User: The target is quinol monooxygenase from Vibrio: MIHLTATFHAQPGKEQQLKEVLTQALEPTRHEEGCVRYQLFQDKDNASHFVFQEQFKDQEAFEFHGKTEHFARLINQIENLLECEPKLAFFNEL

The starting design is an 88-residue minibinder: MTRPEKDRKYRGIYDRKLATVMALKARLERARTGPEAIMRRIEGVIDEMREVIARAGGDLGQQLSQELYVASVSVMLAYQRAQRRAAQ

A model of the two together, with the target as the first chain:
Amino acid sequence: MIHLTATFHAQPGKEQQLKEVLTQALEPTRHEEGCVRYQLFQDKDNASHFVFQEQFKDQEAFEFHGKTEHFARLINQIENLLECEPKLAFFNEL
Amino acid sequence: MTRPEKDRKYRGIYDRKLATVMALKARLERARTGPEAIMRRIEGVIDEMREVIARAGGDLGQQLSQELYVASVSVMLAYQRAQRRAAQ
Repeated sequence: MIHLTATFHAQPGKEQQLKEVLTQALEPTRHEEGCVRYQLFQDKDNASHFVFQEQFKDQEAFEFHGKTEHFARLINQIENLLECEPKLAFFNEL
Repeated sequence: MTRPEKDRKYRGIYDRKLATVMALKARLERARTGPEAIMRRIEGVIDEMREVIARAGGDLGQQLSQELYVASVSVMLAYQRAQRRAAQ
């Protein structure tokens, strides 16, 4: 099991655009055979702050996710919407 | 070769290749023309790093795969910026 979060911050005024682009990644990613969890959250107190909660079956599934066309499309679409680089964090399940 | 010796070997190979990727990324960030050629070179080194990760295997292989994912996202964002500059 691979567990991670991906944190994104929109530029001022780009919050809705970022929300839409990030949301479009949900269905294609969830259809990956190795995707166990792929959820998107927007911070209730900060509309620019978004978090994916992600889980993949194993290292192979995670590597596959990073090579998909829909992942490449996501990254290409968000670059000019972001205030800073995304923060990726990996976790062990206790 | 012992597991710790194998891990040190592959960590060393990975770190050297990551340094090459980061140097190419810096060139990409400065590029005014031809970002596609630089990105192709980066992609080639990343493919080599994936092979290193596969040979490392085990917990190290998983750790390196996660580190490469983080680096790949950063490279892809740099490439998008470079493409925008070249198109202007």

How does it sit?

Expert: All the structures and binding effects here are computed predictions, not measurements. The binder's third helix does most of the work. Its Q62, S65 and Q66 lie against target I2, Q59, E63 and F90. Its middle covers a largely hydrophobic patch including target F62, F71, I75 and L88, and its R81 and R84 form salt bridges with target E79. This design is the first incumbent, and each candidate is a binder mutation made on, and compared with, the current incumbent.

User: What does L to H at position 77 do?

Expert: Binder L77 rests against target I75, E79 and P86. The candidate comes out far behind in the prediction, with no reliable placement on the target. Histidine is probably too polar for this mostly greasy spot.

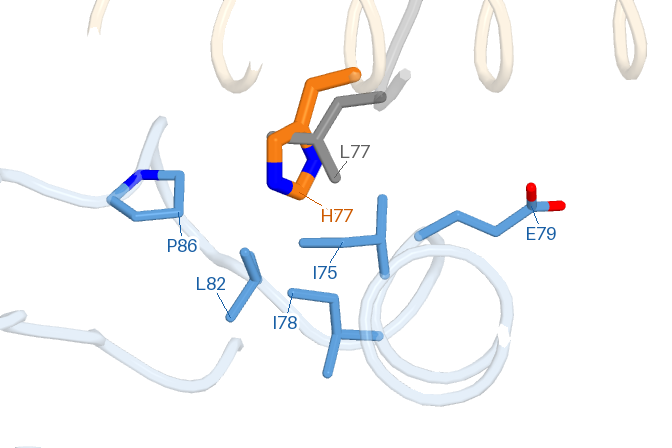
L to H at position 77, with the old side chain gray, the new one orange, and target residues including I75, E79 and P86 blue. The close-ups each come from a single predicted structure, whose polar contacts are dashed; only those that persist from model to model count as bonds in the text.

User: And Y to E at position 69?

Expert: The tyrosine spreads over target F62, H65, G66, F71 and L88. The prediction is about level, so the incumbent stays. Glutamate reaches only F62, while binder V73 shifts from target L88 to P86. The ring seems to matter less than its footprint suggests.

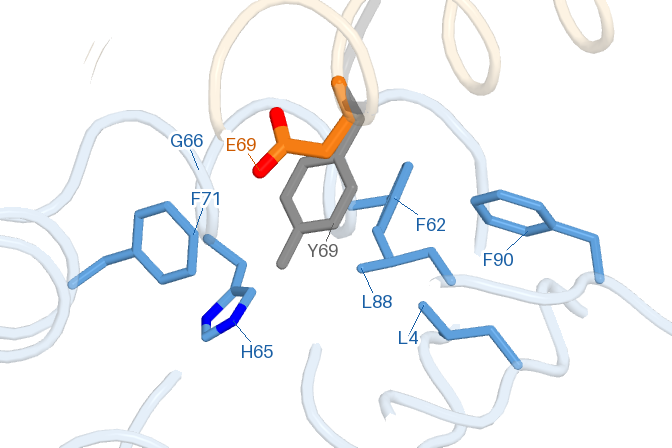
Y to E at position 69, beside target F62, H65, F71 and L88.

User: R to Y at position 50?

Expert: This arginine, on the binder's second helix, touches target K67. The candidate outperforms in silico and becomes the incumbent. Tyrosine keeps K67 and adds target E63, plausibly offering broader packing while removing a positive charge beside a lysine.

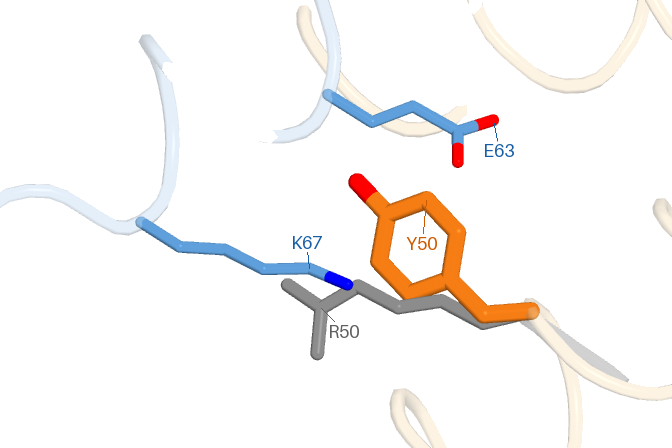
R to Y at position 50, beside target E63 and K67.

User: What about L to R at position 77?

Expert: In the incumbent, the leucine meets target I75, E79, E85 and P86. Arginine underperforms badly in silico, and its binding mode is uncertain. Despite the acids nearby, this result and the histidine suggest a need for a nonpolar side chain.

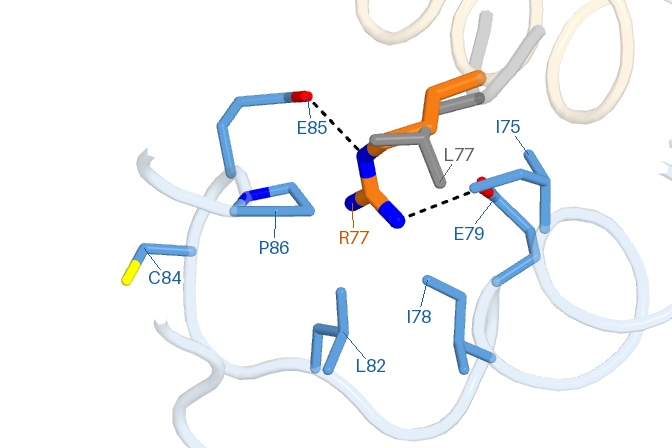
L to R at position 77, near target I75, E79, E85 and P86.

User: Q to Y at position 62?

Expert: The glutamine touches target I2 and has a backbone hydrogen bond with target Q59. The prediction puts this candidate far behind. Tyrosine keeps I2 but loses the hydrogen bond, and binder Y69 loses target G66. The bulky ring may disturb how the helix settles.

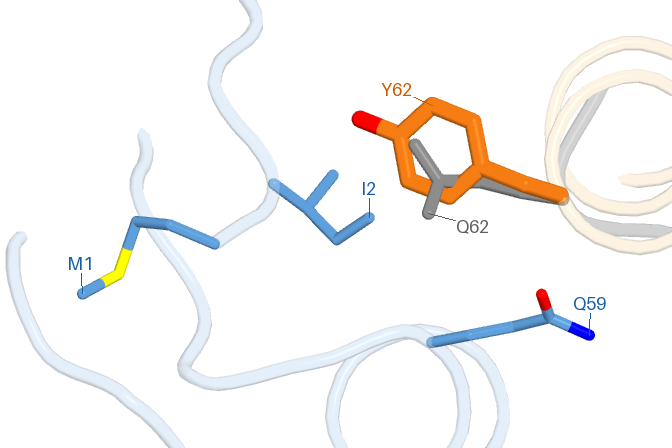
Q to Y at position 62, near target M1, I2 and Q59.

User: How does R to N at position 84 fare?

Expert: The arginine pairs with target E79 and leans on target N80. Little changes in silico, and the incumbent stands. Asparagine hydrogen-bonds to E79, so a neutral polar partner appears able to replace this salt bridge.

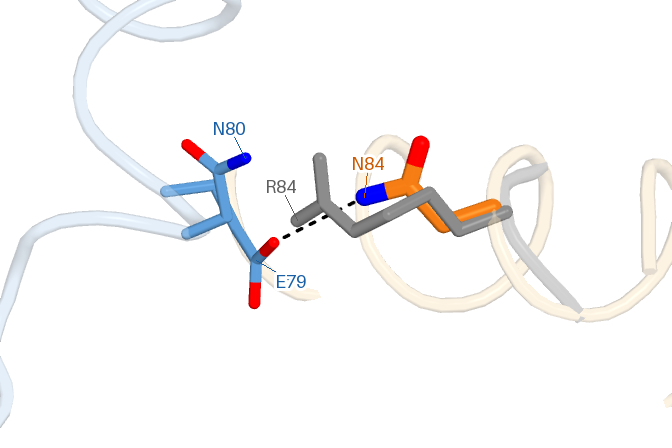
R to N at position 84, beside target E79 and N80.

User: Q to M at position 66?

Expert: Binder Q66 lies against target F90. Methionine comes out ahead in the prediction and is carried forward with binder Y50. It touches target I2 as well as F90, and its flexible, nonpolar chain probably suits them better than an amide does.

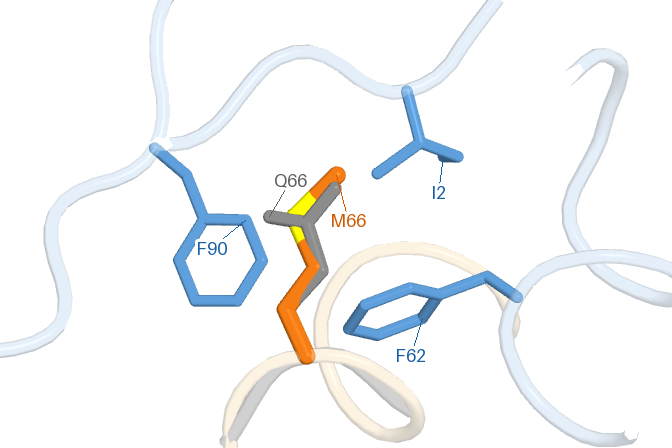
Q to M at position 66, near target I2, F62 and F90.

User: V to A at position 73?

Expert: The valine nestles against target F71 and L88. This candidate underperforms by a wide margin in silico, without a dependable bound arrangement. Alanine is likely too small to fill the center of the hydrophobic patch.

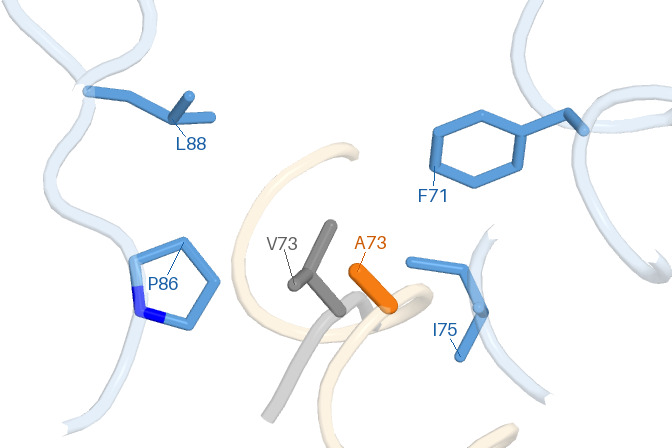
V to A at position 73, among target F71, I75, P86 and L88.

User: What happens with Y to G at position 69?

Expert: The ring still covers target F62, H65, G66, F71 and L88. Glycine roughly ties in the prediction and is not adopted. It only grazes F62; binder V73 loses target L88, and binder L77 gains target E85. Again the ring looks dispensable.

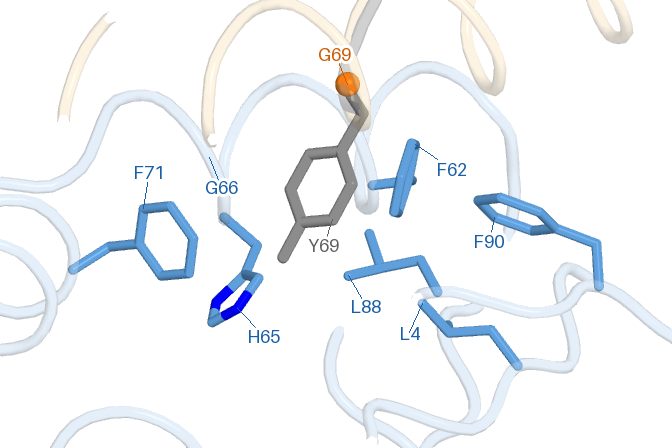
Y to G at position 69, beside target F62, H65, F71 and L88.

User: And Y to V at position 69?

Expert: This replaces the same tyrosine, with the same partners. Valine comes out far behind in the prediction. It touches target F62, binder V70 gains target F90, and binder V73 and L77 change as with glycine. These contacts don't explain why valine suffers when glutamate and glycine are tolerated.

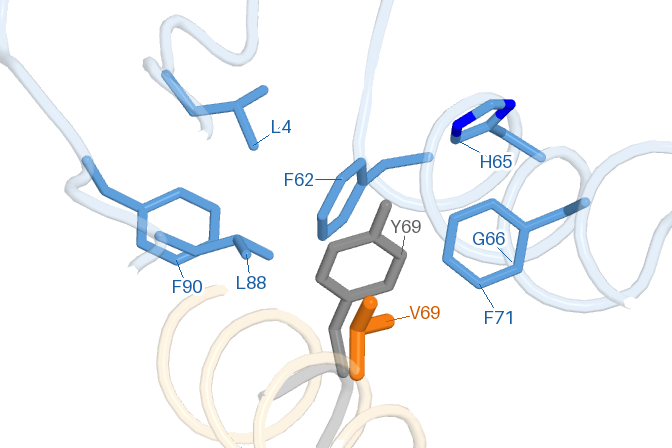
Y to V at position 69, beside target F62, F71, L88 and F90.

User: S to R at position 65?

Expert: The serine sits against target Q59 and E63, hydrogen-bonding to the latter. In silico, arginine underperforms severely, and the binder cannot be placed with confidence. The space is probably too tight, whatever attraction E63 offers.

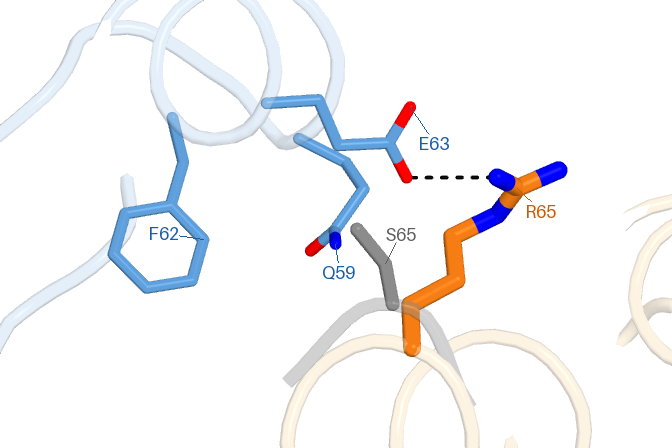
S to R at position 65, near target Q59, F62 and E63.

User: How about V to T at position 73?

Expert: Valine's partners remain target F71 and L88. The predicted result is about even, so valine stays. Threonine brushes target F71, I75 and L88, and binder R84 gains a hydrogen bond to target N80. Its valine-like shape may preserve bulk that alanine lacks.

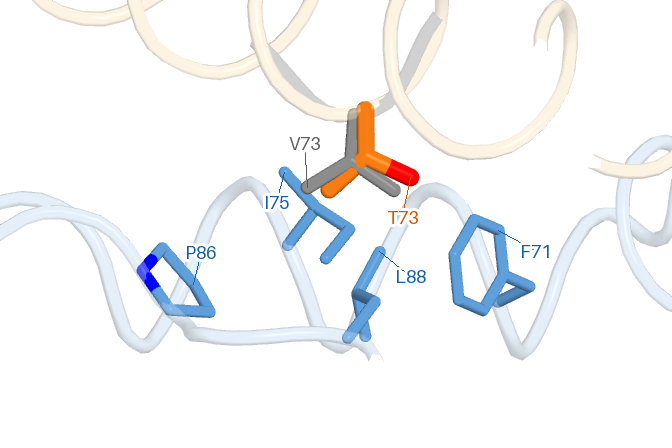
V to T at position 73, among target F71, I75, P86 and L88.

User: Q to A at position 80?

Expert: Binder Q80 contacts target N76 and E79. The candidate outperforms in silico, and A80 joins Y50 and M66 in the incumbent. Alanine keeps those partners, and binder Q83 gains a hydrogen bond to N76. Meanwhile, binder S74 loses its hydrogen bond to target E85, and binder M76 loses target A72. A small, helix-favoring residue may let this end seat more comfortably.

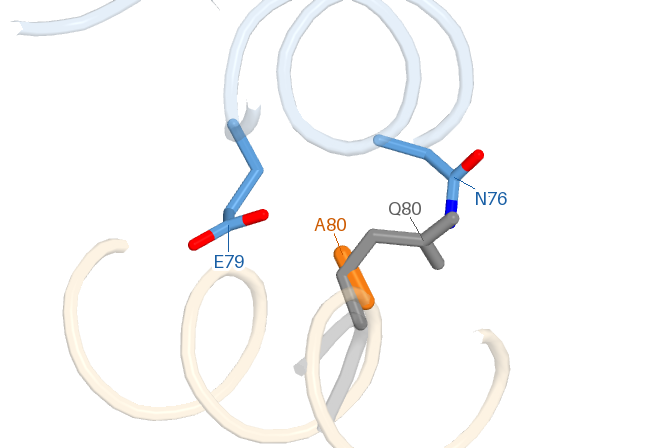
Q to A at position 80, beside target N76 and E79.

User: G to N at position 61?

Expert: The glycine only skims target Q59. Asparagine lands far behind in the prediction, although it rests on Q59 with a backbone hydrogen bond, and binder S65 also bonds to Q59. The added contacts don't account for the loss; crowding is one possibility.

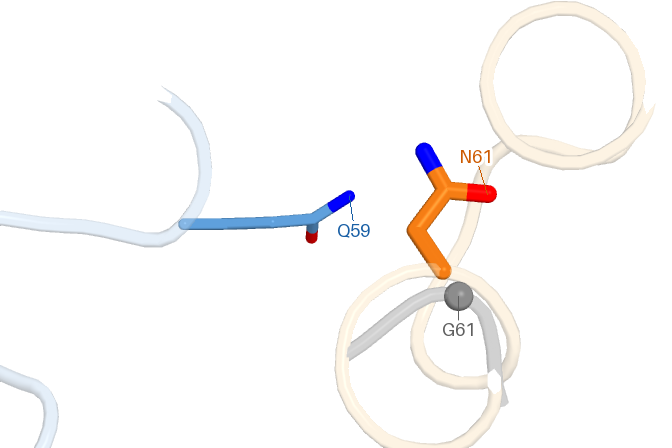
G to N at position 61, beside target Q59.

User: What does V to M at position 73 do?

Expert: The valine again lies on target F71 and L88. Methionine performs comparably in silico, leaving the incumbent in place. It additionally reaches target I75 and P86, and binder Y69 hydrogen-bonds to target H65. Bulk beyond valine's apparently fits but adds little.

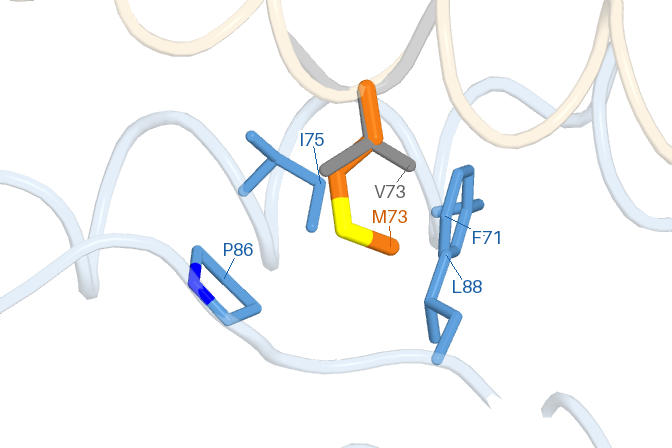
V to M at position 73, among target F71, I75, P86 and L88.

User: Y to F at position 69?

Expert: Tyrosine contacts target F62, H65, G66, F71 and L88. The prediction is essentially unchanged, and tyrosine is retained. Phenylalanine keeps all those partners, suggesting that the hydroxyl contributes little.

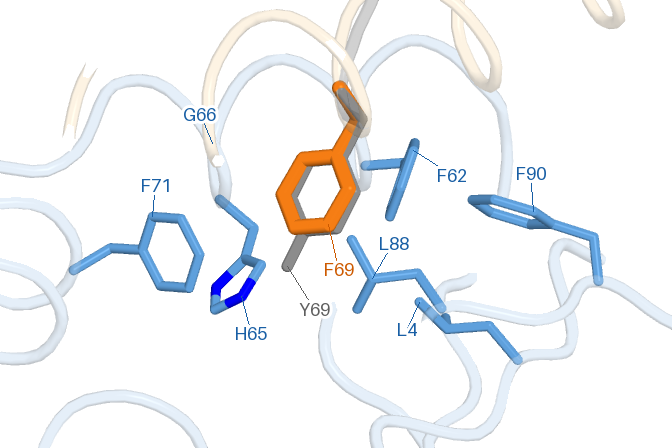
Y to F at position 69, beside target F62, H65, G66, F71 and L88.

User: Which design is best overall?

Expert: The one with R to Y at position 50, Q to M at position 66 and Q to A at position 80. It comes out far ahead of the start in the prediction, with a confidently modelled interface: MTRPEKDRKYRGIYDRKLATVMALKARLERARTGPEAIMRRIEGVIDEMYEVIARAGGDLGQQLSMELYVASVSVMLAYARAQRRAAQ

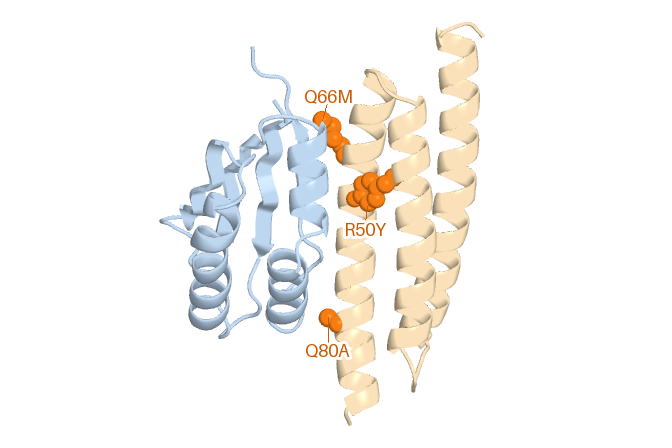
The whole final complex, with the target pale blue, the binder pale orange, and binder Y50, M66 and A80 as orange spheres.

User: So what does this target want from a binder?

Expert: The predictions favor a helix laid along its hydrophobic patch, with nonpolar leucine at binder position 77 against target I75 and P86, and at least valine-sized bulk at binder position 73 against target F71 and L88. Around that core, they favor binder Y50 beside target E63 and K67, binder M66 across target I2 and F90, and a small alanine at binder position 80.

Near target Q59, they favor keeping binder G61, Q62 and S65, where each larger replacement tried falls far behind. They also disfavor histidine or arginine at binder position 77, alanine at 73 and valine at 69. Position 69 otherwise tolerates glutamate, glycine and phenylalanine, and position 84 accepts arginine or asparagine as a partner for target E79. Extra contacts alone do not ensure better predicted binding.